Q: The target is 7,8-dihydroneopterin aldolase from Gloeobacterales: MADCIRVRGITAYGHSGVFAEERQLGQRFIVDLDLQMDLKEASTSDNLDDTLDYAAAIALVRSIVEQEQFALIEAMAERIACRLRQLDKRLSAVRVEVHKPQPPLAGFTGTVAVEVWR

The starting nanobody, numbered sequentially along its chain, is: QWQLVESGGGLVQAGGSLRLSCTASGFTDDYAKVGWYRQTAGNEREWVAFIDDVGFTAYADSVKGRFTISRDNAKNTVYLQMNSLKPEDTAVYYCAAVEVLNPVKLHWGQGTPVTVSS

A: All structures and binding outcomes here are predictions, with no measurements behind them.

Q: What does the binder mutant F50Y/F56D do?

A: It scores far below the parent, the starting design. In CDR2, Phe50 rests against target Tyr13 and Leu25, and Phe56 against target Thr11, Tyr13 and Arg28. The mutant has no reliable pose, perhaps because a small, charged aspartate cannot replace an aromatic face.

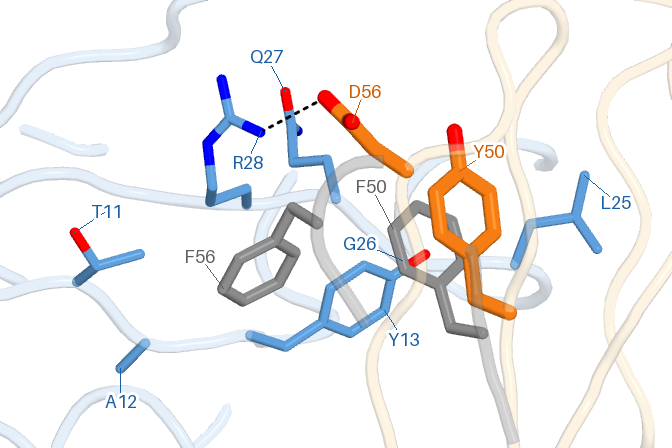
F50Y/F56D is shown near target Thr11, Tyr13, Leu25 and Arg28, with old side chains gray, new ones orange and target residues blue. The close-ups each come from a single predicted structure, whose polar contacts are dashed; the text goes by what most predictions agree on, which may be fewer bonds.

Q: What about K33Y/K105D?

A: The calculation strongly disfavors it. In the parent, CDR1 Lys33 hydrogen-bonds to the backbone of target Gln102, while CDR3 Lys105 grazes target Glu21. Losing that bond or bringing two acids together could hurt, but no dependable pose emerges.

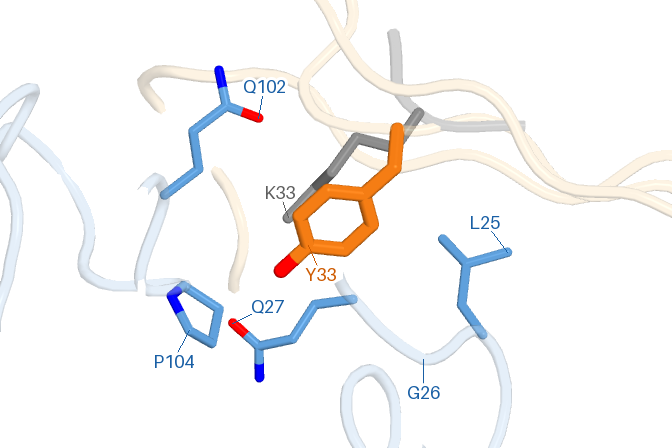
K33Y is shown with target Leu25, Gln102 and Pro104.

Q: And K33W/D53Y/K105H?

A: This is expected to be a much weaker binder. Lys33 and CDR2 Asp53 both hydrogen-bond from the binder to target Gln102, and bulky rings may not fit there. The mutant's placement is too uncertain to confirm that.

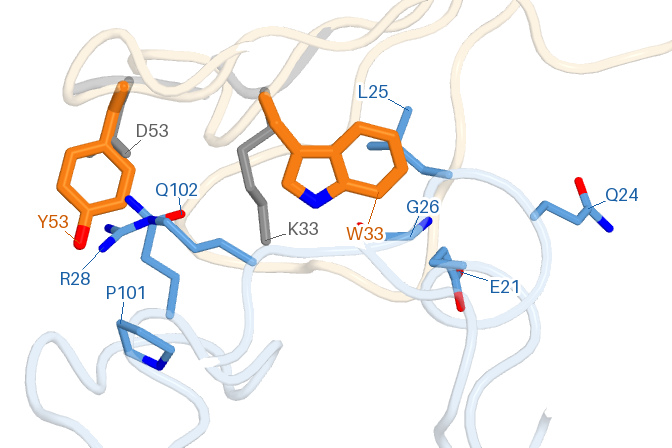
K33W/D53Y is overlaid on the parent's pose near target Leu25, Arg28 and Gln102.

Q: How does G35F/F56A fare?

A: It falls far below the parent, without a trustworthy pose. Alanine removes the binder's ring from target Tyr13 and Arg28. CDR1 Gly35 only brushes target Leu25, but may leave too little room for phenylalanine.

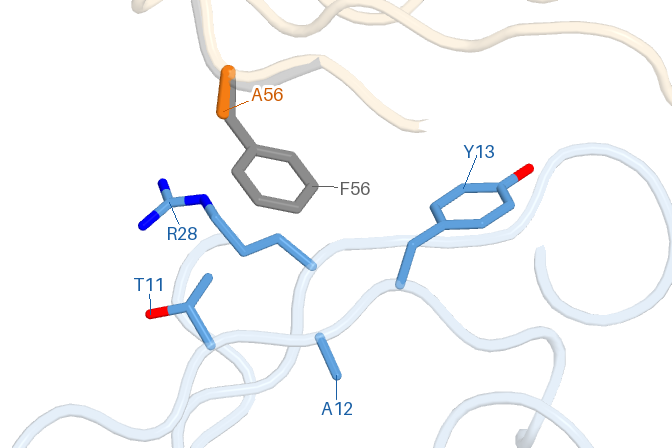
F56A is laid onto the parent's pose beside target Thr11, Tyr13 and Arg28.

Q: What happens with D52M/D53S/P103V?

A: It is heavily disfavored and cannot be placed confidently. Methionine cannot keep the salt bridge from CDR2 Asp52 to target Arg28. The other mutations may disturb binder Asp53's bond to target Gln102 and CDR3 Pro103's fit against the target's Pro104–Ala106 loop.

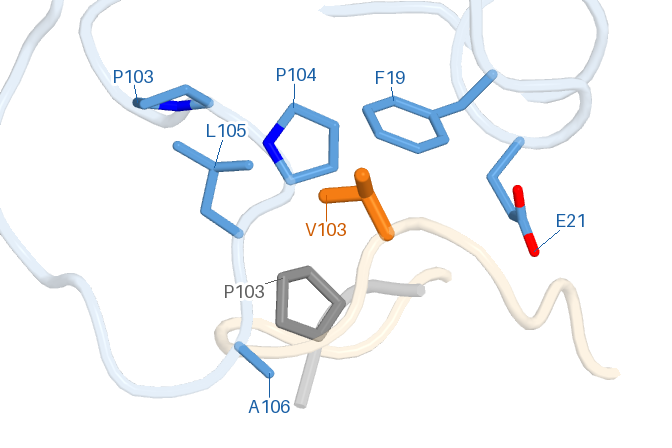
P103V is overlaid on the parent's pose near target Pro104, Leu105 and Ala106.

Q: And A58K/A96Y/L106Y?

A: Much weaker binding is expected. CDR2 Ala58 sits against target Tyr13, while CDR3 Ala96 skims target Leu25 and CDR3 Leu106 meets the target's helical Gln24 and Leu25. Three larger side chains may crowd this surface, though the new contacts are unresolved.

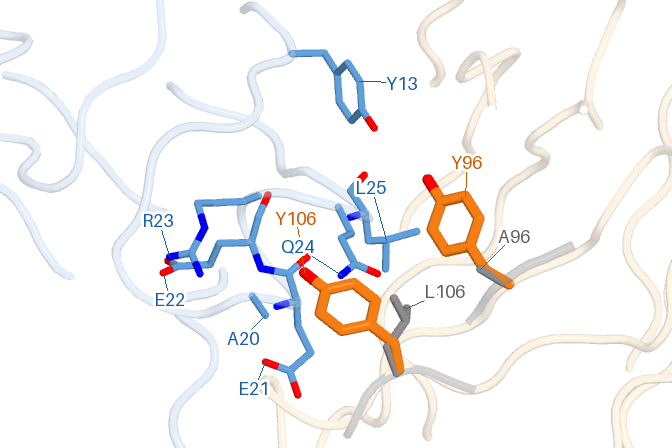
A96Y/L106Y is laid onto the parent's pose near target Glu21, Gln24 and Leu25.

Q: What does F50Y/V54E do?

A: It scores above the parent and replaces it. Binder Tyr50 keeps phenylalanine's contacts with target Tyr13 and Leu25. Where CDR2 Val54 hardly reaches target Arg28, Glu54 forms a salt bridge. A second acid beside that arginine is the likeliest benefit, although neither mutation is isolated.

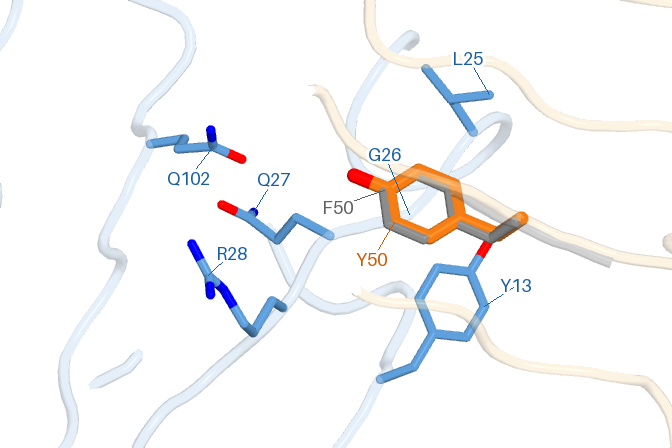
F50Y is shown with target Tyr13, Leu25 and Gln27.

Q: How about Y50H/A96E/L106P?

A: The calculation strongly disfavors it and gives no reliable pose. Histidine offers target Tyr13 and Leu25 a smaller, more polar ring, and glutamate puts charge beside that leucine. Proline may distort CDR3 where it meets target Gln24.

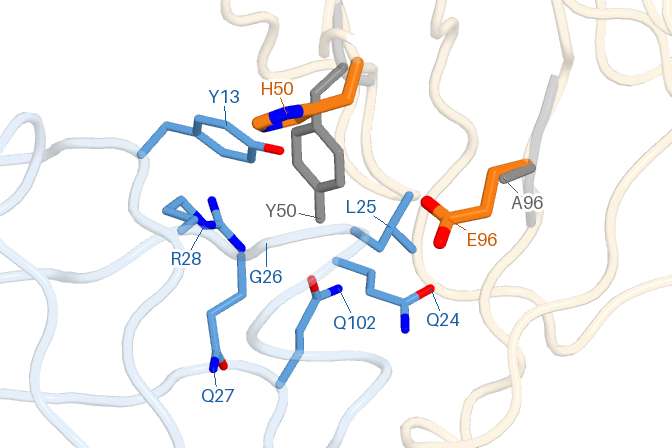
Y50H/A96E is overlaid on the parent's pose near target Tyr13, Gln24 and Leu25.

Q: And F56D/P103M?

A: It scores far below the parent. The binder gives up both the ring against target Tyr13 and the rigid proline against the target's Pro104–Ala106 loop. With no credible pose, either could be responsible.

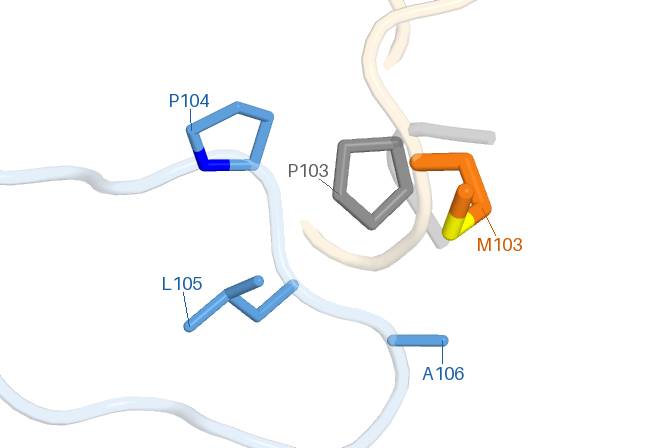
P103M is shown with target Pro104, Leu105 and Ala106.

Q: What about F56N/P103N at the same positions?

A: This too is expected to bind much more weakly, and its placement is uncertain. Asparagine is neutral, so lost packing at those two patches explains both mutants more simply than charge does.

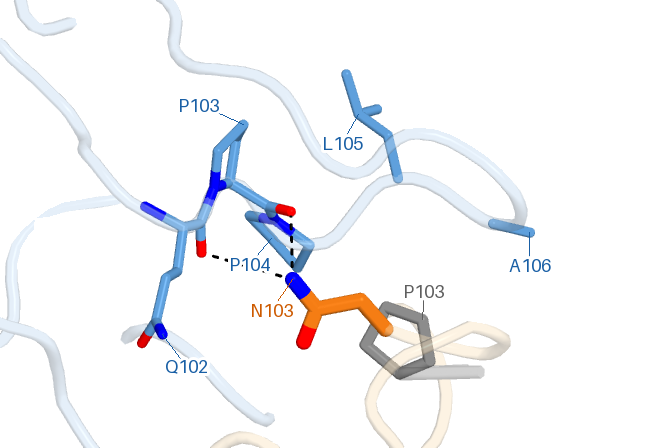
P103N is shown beside the target loop from Gln102 to Ala106.

Q: What happens with A96L/V100E?

A: It is favored by the calculation and becomes the parent. Binder Leu96 settles against target Leu25, plausibly filling hydrophobic space that alanine leaves open. CDR3 Glu100 grazes target Pro104 and Ala106, where valine has no lasting contact. Nearby, framework Trp108 gains contact with target Gln24, while binder Leu106 leaves target Leu25.

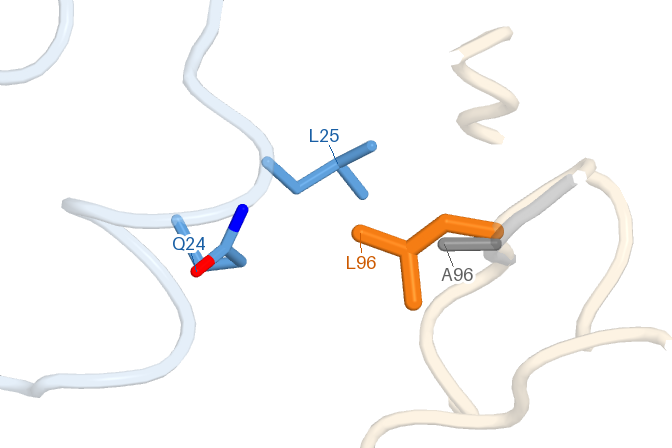
A96L is shown with target Gln24 and Leu25.

Q: How does K33Q/F56Y compare?

A: It is expected to be a weaker binder. Its Gln33 still touches target Leu25 and Gln102 but lacks lysine's hydrogen bond to the latter's backbone. Binder Tyr56 keeps most of the ring's contacts, losing target Ala12 and adding a bond to target Tyr13's backbone. The missing lysine bond may be the cost.

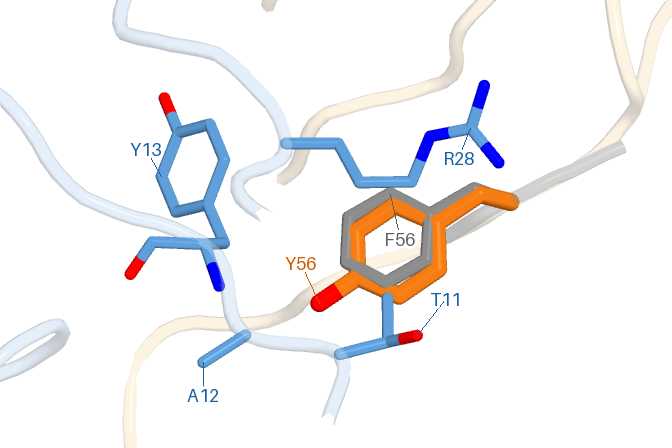
F56Y is shown with target Thr11, Ala12, Tyr13 and Arg28.

Q: And G35V/D53H/L106K?

A: It lands far below the parent. Binder Val35 now presses on target Leu25, and binder His53 retains a bond to target Gln102. However, binder Lys106 trades packing against target Glu21 and Gln24 for a hydrogen bond to Gln24. Framework Trp47 also loses its bond to target Tyr13, and binder Tyr50 leaves target Leu25, suggesting that the new contacts disrupt existing ones.

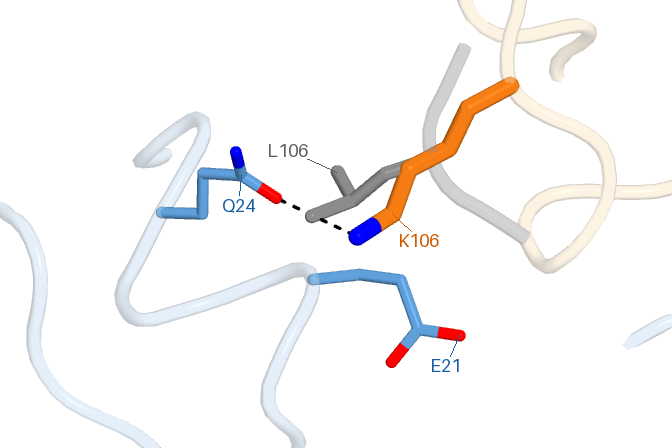
L106K is shown with target Glu21 and Gln24.

Q: What does Y31L/D53T/P103R do?

A: It is expected to be a stronger binder and is carried forward. CDR1 position 31 has no steady contact either way, and binder Thr53 preserves the bond to target Gln102. Binder Pro103 has no lasting contact in this parent, and arginine only brushes target Ala106, so these contacts explain little. The gain may be indirect: CDR3 Leu101 forms a backbone-to-backbone hydrogen bond with target Gly107, and binder Leu96 reaches target Gln24.

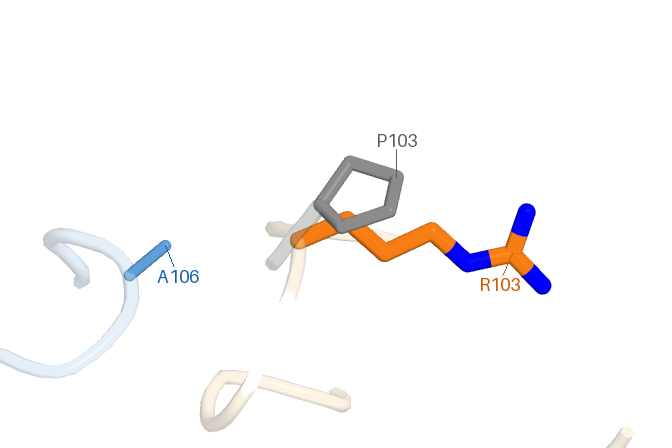
P103R is shown with target Ala106.

Q: How about E54Q/A58M/L96D?

A: The calculation disfavors it by a wide margin. Binder Gln54 loses the salt bridge to target Arg28. Binder Asp96 hydrogen-bonds to target Gln24 but sets a charge against target Leu25, and framework Trp47's bond to target Tyr13 disappears. These changes apparently outweigh any benefit from binder Met58 reaching beyond that tyrosine to target Thr11, Ala12 and Arg28.

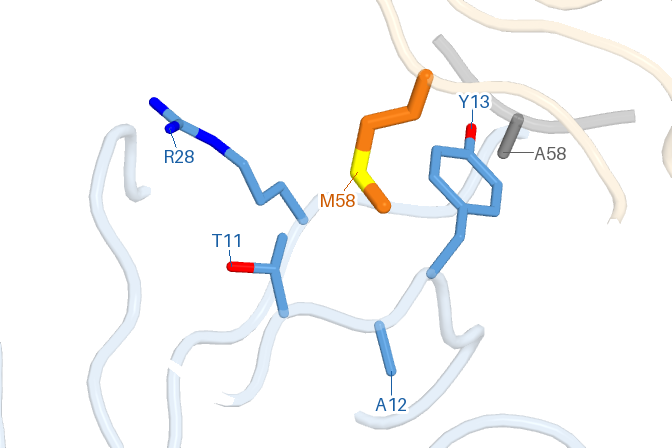
A58M is shown with target Thr11, Ala12, Tyr13 and Arg28.

Q: And Y50F/T53D/F56D?

A: It scores far below the parent, and the pose moves. Binder Asp56 takes over binder Asp52's salt bridge to target Arg28. The binder's Phe50 keeps only target Tyr13, and its Asp53 loses target Gln102. Since those two restore starting residues, losing the Phe56 ring is the main suspect.

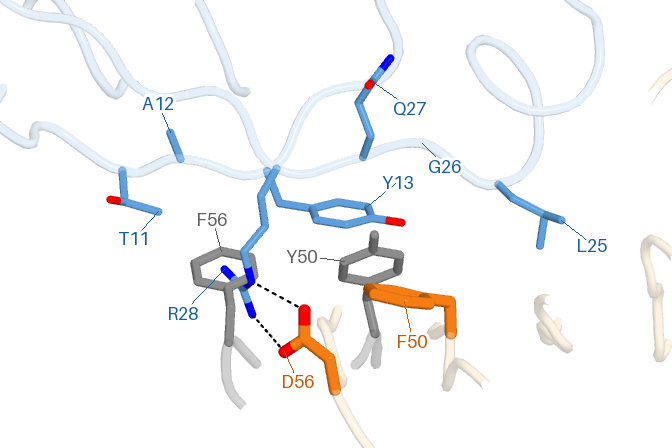
Y50F/F56D is shown with target Thr11, Tyr13, Leu25 and Arg28.

Q: What happens with Y50W/L106V?

A: Much weaker binding is predicted. Binder Trp50 adds hydrogen bonds to target Tyr13 and the Leu25 backbone, while binder Val106 exchanges target Glu21 and Gln24 for Leu25. The nanobody shifts, perhaps to fit the larger ring, breaking the bonds from its Lys33 to target Gln102 and its Trp47 to target Tyr13.

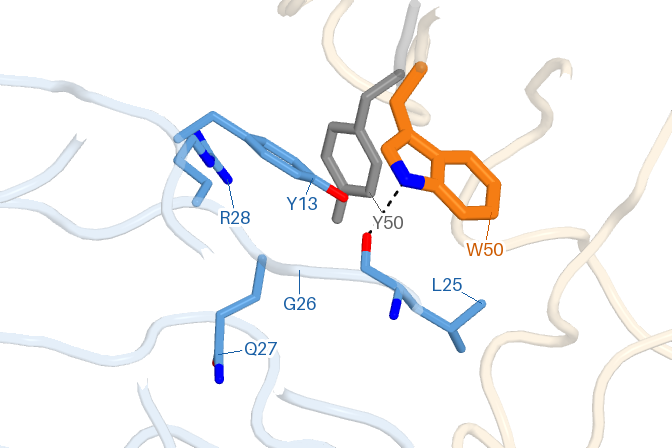
Y50W is shown with target Tyr13, Leu25 and Gln27.

Q: Which design is best overall?

A: The one carrying Y31L/F50Y/D53T/V54E/A96L/V100E/P103R scores far above the start, with a confidently predicted interface: QWQLVESGGGLVQAGGSLRLSCTASGFTDDLAKVGWYRQTAGNEREWVAYIDTEGFTAYADSVKGRFTISRDNAKNTVYLQMNSLKPEDTAVYYCLAVEELNRVKLHWGQGTPVTVSS

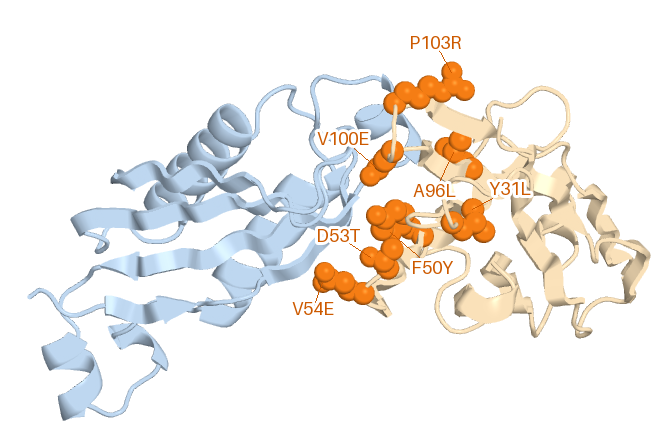
The whole complex shows the target in pale blue and the binder in pale orange, with side chains that differ from the start as orange spheres.

Q: What does this target want from a binder?

A: The predictions favor aromatic packing around the target's Tyr13 strand, from binder Trp47, Tyr50 and Phe56, with a small Ala58 alongside. Target Arg28 suits acids at binder positions 52 and 54, and target Gln102 takes hydrogen bonds from binder Lys33 and Thr53.

The target's helical Glu21, Gln24 and Leu25 suit hydrophobic packing from binder Leu96, Val98, Leu106 and Trp108, with binder Tyr37 bonding to the backbone there. Along the target's Pro104–Gly107 loop, the binder's Glu100 and Leu101 supply backbone hydrogen bonds and its Val104 adds packing.

Because the mutations come in groups, individual blame is inferred. Still, the predictions argue against small or charged residues at binder position 56, acids at 96, extra bulk at 35 or 58, tryptophan at 50, and replacing Lys33 or Leu106.